Q: The target is the chemotaxis protein CheW from Bacillota, with this sequence: MSIKQLQLVIFGINAELYAIDTQGVKEISRMEDITPIPRTKPYIEGILNLRGQIIPVVCLRKRLGLPERVDDKETRIIIIDFDELRVGLIVDFVSEVITLIDSTLIPAPEVATAAYVAGLCHYNNNLVIVINIEALFAEQHEIVAEIGVGIYAKQ

The starting minibinder is: DFIARESLERVLEGIREAARRFGVSFDALLRFVRENRRNKEDGELRITYDELYDLSKRYIRRVAREGGVSRLDAENLIGPVRAIQLREMLRVN

Backbone model:
Amino acid sequence: MSIKQLQLVIFGINAELYAIDTQGVKEISRMEDITPIPRTKPYIEGILNLRGQIIPVVCLRKRLGLPERVDDKETRIIIIDFDELRVGLIVDFVSEVITLIDSTLIPAPEVATAAYVAGLCHYNNNLVIVINIEALFAEQHEIVAEIGVGIYAKQ
Amino acid sequence: DFIARESLERVLEGIREAARRFGVSFDALLRFVRENRRNKEDGELRITYDELYDLSKRYIRRVAREGGVSRLDAENLIGPVRAIQLREMLRVN
Repeated sequence: MSIKQLQLVIFGINAELYAIDTQGVKEISRMEDITPIPRTKPYIEGILNLRGQIIPVVCLRKRLGLPERVDDKETRIIIIDFDELRVGLIVDFVSEVITLIDSTLIPAPEVATAAYVAGLCHYNNNLVIVINIEALFAEQHEIVAEIGVGIYAKQ
Repeated sequence: DFIARESLERVLEGIREAARRFGVSFDALLRFVRENRRNKEDGELRITYDELYDLSKRYIRRVAREGGVSRLDAENLIGPVRAIQLREMLRVN
């Protein structure tokens, strides 16, 4: 096997399909009680206590500047590792985990101004926007700073 | 947060098939997991998703270092291990 493969979690936000590499994903859970943190960015919903571990939670819909919606039974939290922090991402729904050949990703030509877009792919006749999760949070280093001030270290 | 028995059976079967496709011995991988897990109480395998993934990854990378598979094939097997776990989490949630 000499061709690089990717495993992607497909999820939805505002009628669009997105994906992230499973390598950084620790689990996918249902919505849980989130404790708000005062004086954080609007897309930082707060923290959740996952089996004794304090995890900051980001509403990806708000982070991407999309219209708000009320959470429902399809809403999920994707738990990821980011640097030395574990972060929860609220998404509208999670569709599937797929495998694709890395070289089949379509480069994002004019939209390269959104540094977190790793590429595009097709899934079941739908266009999927593949996100580089590390790049997404590197542009928003304030999440680390805000969390560090309000909640110090999962260590 | 031990994996539920039925979920563990499905995940292990998925890992077995993935290991077969890449020429990695599933029996050897499982032996490594059993020998190196933190909870060594008798009986059925009791393990978390994180530990199963970490030990599987460690074993697969060791096989690559020892020349049993290429580094690319090792990484192409490690991805499916996590994906299998996430599919199971998605199925039960």

Where do they meet?

A: The site is mostly strands and loops. The binder's fourth helix runs from the target's N-terminal residues, S2 to Q7, across T22, V25 to I28 and V94 to V97. Nothing here is measured: all structures and effects on binding are computed predictions.

Q: Could the binder mutations D73F and N93S give a tighter hold?

A: No, a far looser one is predicted, with no reliable placement. D73 only grazes target S2, but N93 hydrogen-bonds to the target's I28 backbone and, through its own backbone, to R76. Serine may be too short to reach I28, though either mutation could be responsible.

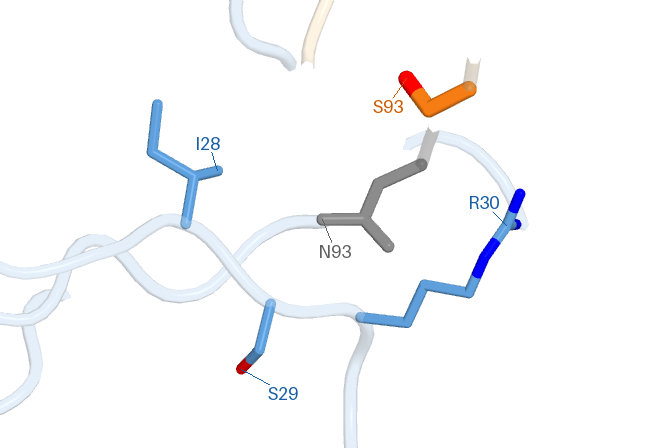
N93S near target I28, S29 and R30, with the old side chain gray, the new one orange and target residues blue. These views use one predicted model apiece and draw its polar contacts as dashes; the text goes by what most predictions agree on, which may be fewer bonds.

Q: After D73E and R87I, does the binder bind more or less avidly?

A: Much less avidly, the model suggests, and the pose becomes uncertain. R87 lies against target V97 and hydrogen-bonds to its backbone, which isoleucine's side chain cannot do. That is a plausible cause, but D73E is not ruled out.

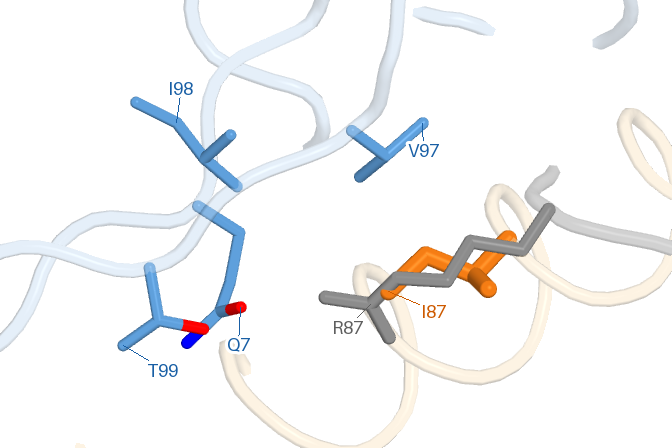
R87I laid onto the earlier design's pose, near target Q7, V97, I98 and T99.

Q: Is S70E with M89F better, worse or the same as the incumbent, our best design so far?

A: Far worse in prediction, with no convincing complex. S70 has no lasting target contact, while M89 rests against target E27. A rigid ring may fit poorly where flexible methionine does, but the added charge could also matter.

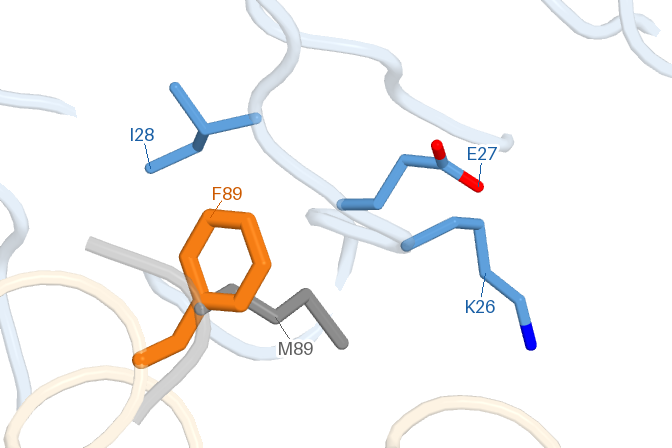
M89F near target K26, E27 and I28.

Q: Does R82H leave binding intact?

A: No, predicted binding is badly impaired, and the binder finds no dependable position. Despite sitting near the target's positive K26, R82 touches T22 and hydrogen-bonds to the V25 backbone. Histidine probably lacks the reach.

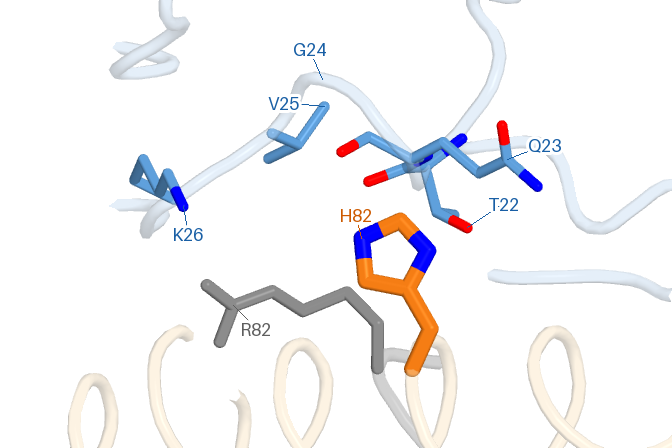
R82H laid onto the earlier design's pose, near target T22 to K26.

Q: How do K40A and E41R affect the bound state?

A: The modelled bound state is stabilised, and this variant becomes the incumbent. These loop positions make no consistent target contact before or after, so contacts do not explain the gain.

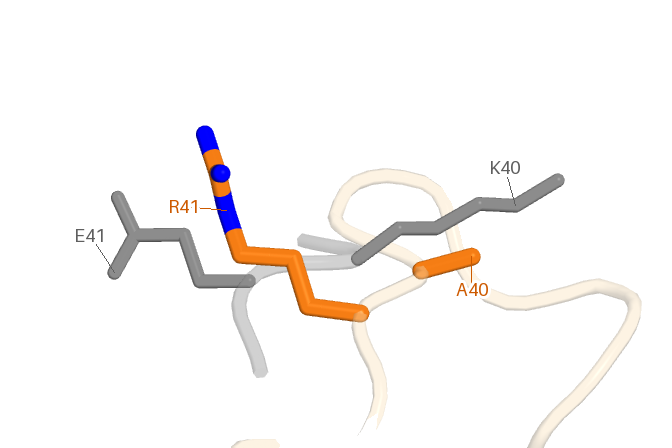
K40A and E41R, with no target residue close enough to draw.

Q: Could D73H with N93F tighten the hold?

A: No, the computed hold is far looser, with no clear pose. In the incumbent, D73 hydrogen-bonds to target S2, and N93 to I28, R30 and R76. Phenylalanine cannot replace asparagine's side-chain bond to I28, although this step does not isolate its effect.

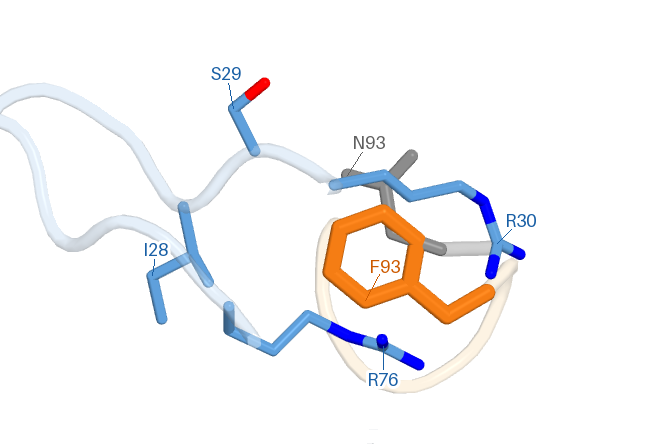
N93F near target I28, S29, R30 and R76.

Q: After L86Y, is binding more or less avid?

A: Much less avid, by prediction, and no trustworthy pose emerges. L86 nestles against target T22 and V25. Tyrosine's large ring and polar hydroxyl probably do not fit there.

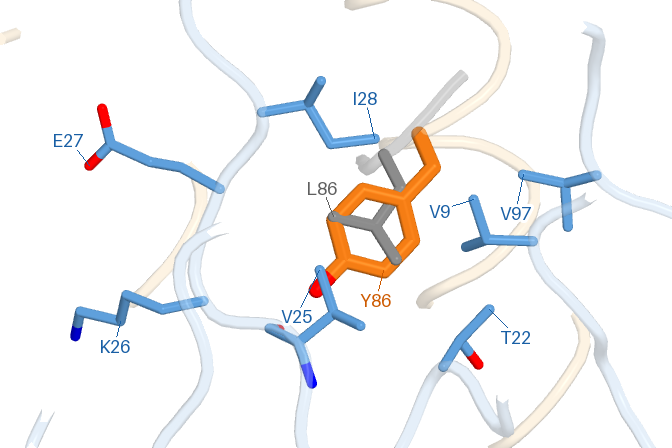
L86Y near target T22, V25, I28 and V97.

Q: How does L72D compare with the incumbent?

A: It is predicted to bind worse. L72 lies along target S2, I3 and K4, whereas aspartate only brushes S2. Binder N76 also loses its packing and backbone hydrogen bond with target Q5. Leucine's nonpolar bulk seems to hold this stretch of the target in place.

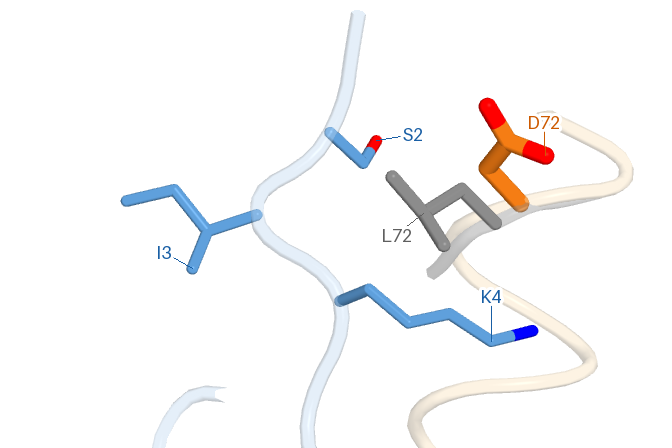
L72D near target S2, I3 and K4.

Q: Does L86V preserve binding?

A: Yes, and it improves predicted binding, so it is carried forward. Leucine touches target T22 and V25; valine touches V25 and V97, and binder M89 gains contact with target K26. The smaller nonpolar side chain may let the helix settle more snugly.

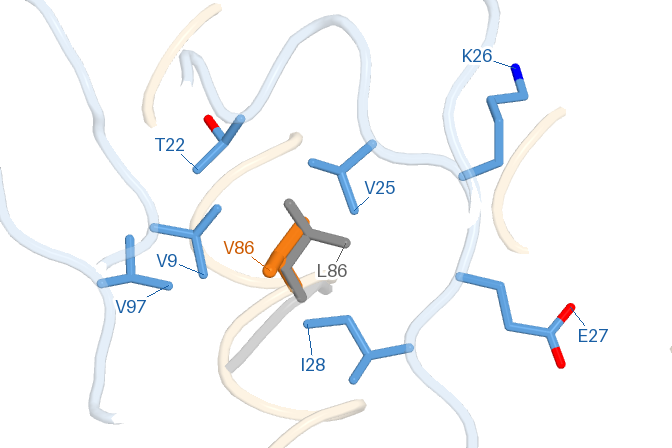
L86V near target T22, V25, I28 and V97.

Q: What is the impact of A4S on the bound state?

A: It is essentially unaltered in the model, so the incumbent stays. Neither residue at this binder loop position engages the target consistently.

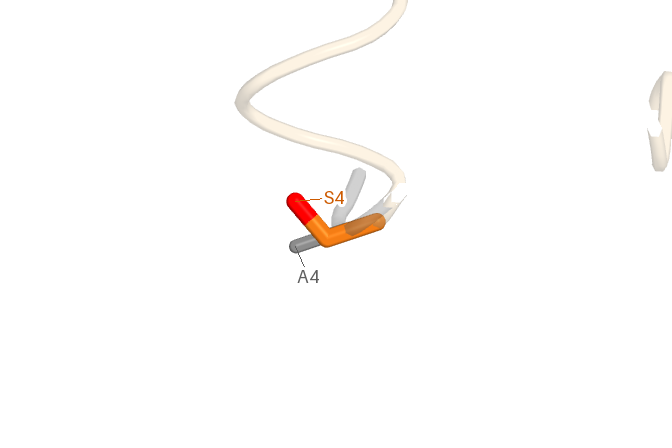
A4S, with no target residue close enough to draw.

Q: Could P80D give a tighter hold?

A: Yes, a tighter hold is predicted, making this the new incumbent. Proline simply rests against target Q7, while aspartate hydrogen-bonds to it, and binder R82 picks up packing against target T22. A carboxylate suits glutamine's amide, and removing proline may also steady the helix.

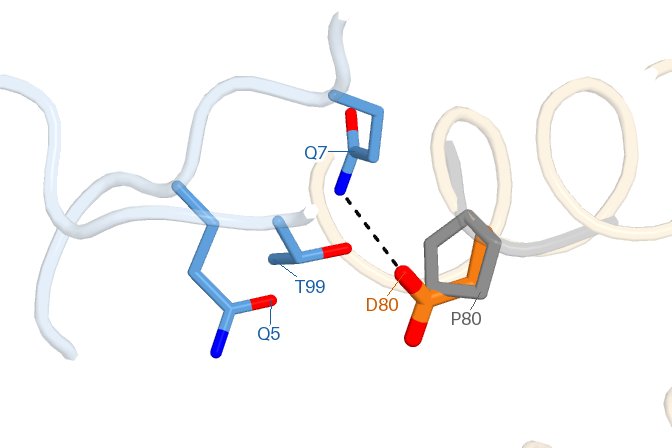
P80D near target Q5, Q7 and T99.

Q: With V86Y, does the binder bind more or less avidly?

A: Far less avidly, the prediction says, and the placement is again doubtful. V86 now sits among target T22, V25 and V97. Tyrosine fares badly in both backgrounds, which supports the idea of a cramped space.

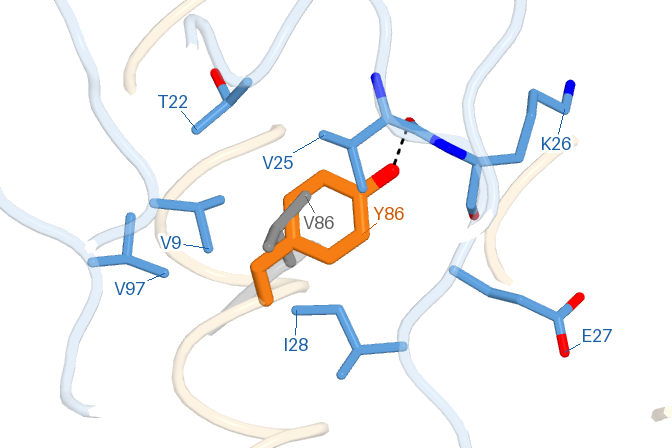
V86Y near target T22, V25, I28 and V97.

Q: Is D73K better, worse or the same?

A: About the same in predicted binding, and it is not kept. Aspartate's hydrogen bond to target S2 gives way to lysine's faint contact with M1 and S2. Since even a charge reversal is tolerated, that bond appears dispensable. This casts more suspicion on the partner mutations in earlier steps involving D73, without settling them.

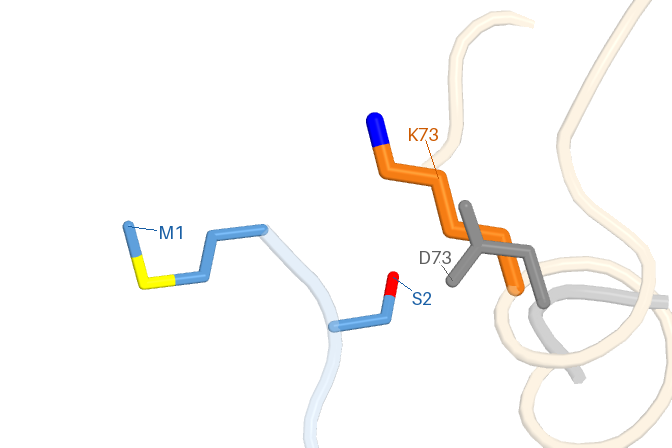
D73K near target M1 and S2.

Q: Do D73T and R82L leave binding intact?

A: No, they impair it in the model. Threonine keeps the hydrogen bond to target S2. Leucine at 82 still touches target T22 and Q23 but loses the bond to the V25 backbone. Binder V86 gains contact with target I28, while binder D50 loses its salt bridge to target R86. R82L is the likelier cause, consistent with R82H, but it is not isolated.

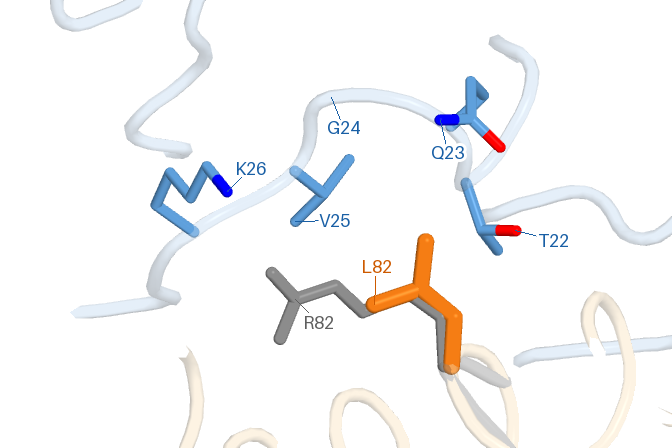
R82L near target T22 to K26.

Q: What does R87W do to the bound state?

A: The computed bound state is strongly destabilised. Tryptophan lies against target E96 and V97, but arginine's hydrogen bond to the V97 backbone is gone. Extra packing apparently cannot replace that bond, which isoleucine cannot make either.

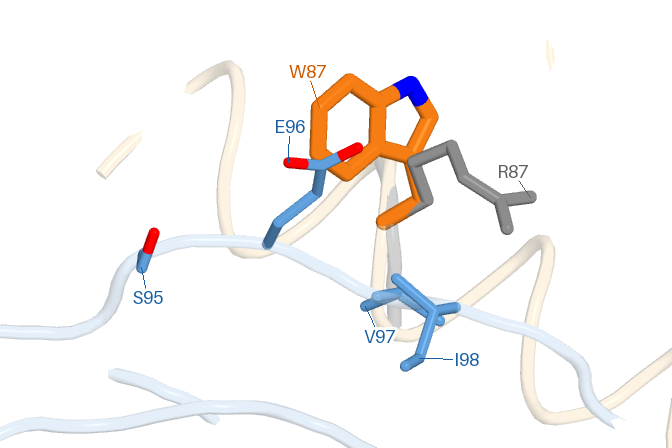
R87W near target S95, E96, V97 and I98.

Q: Could D80E with L90K strengthen the hold?

A: No, the predicted hold stays similar, and the incumbent remains. The longer glutamate trades the hydrogen bond with target Q7 for bonding and packing with T99. Lysine keeps leucine's contact with target V94 but loses E96. Both mutations may be neutral, or their effects may cancel.

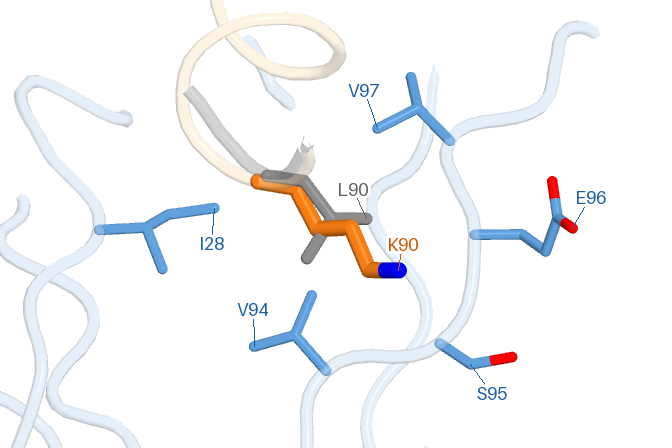
L90K near target I28, V94, E96 and V97.

Q: Which design is best overall?

A: The one carrying K40A, E41R, P80D and L86V, predicted to bind far better than the start, with a confidently modelled interface: DFIARESLERVLEGIREAARRFGVSFDALLRFVRENRRNARDGELRITYDELYDLSKRYIRRVAREGGVSRLDAENLIGDVRAIQVREMLRVN

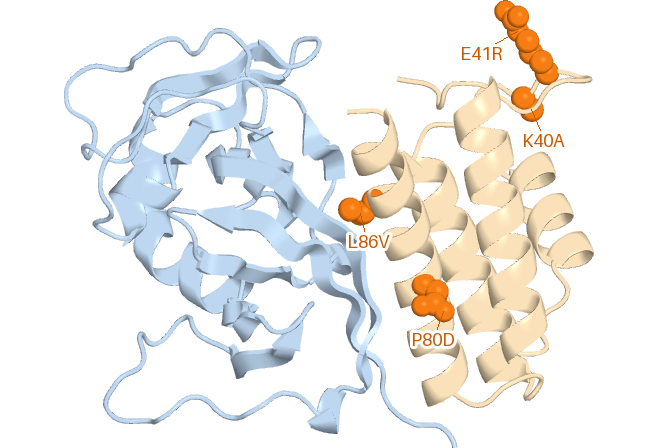
The final complex, with the target pale blue, the binder pale orange and side chains that differ from the start as orange spheres.

Q: What does this target want from a binder?

A: The predictions favor a helix that combines close packing with hydrogen bonds to the target's backbone. They favor arginine at binder positions 82 and 87, reaching the backbone of target V25 and V97. Between them, position 86 does best with small, nonpolar valine, and position 80 benefits from aspartate facing target Q7. L72 supplies nonpolar contact along the target's N-terminus, beside N76's backbone bonds to I3 and Q5.

Keeping M89 and N93 looks prudent, though neither is changed alone, and position 73 tolerates lysine. A40 and R41 help as a pair for unexplained reasons. The predictions argue against tyrosine at 86, aspartate at 72, and giving up either arginine's backbone bond for a ring or a nonpolar side chain.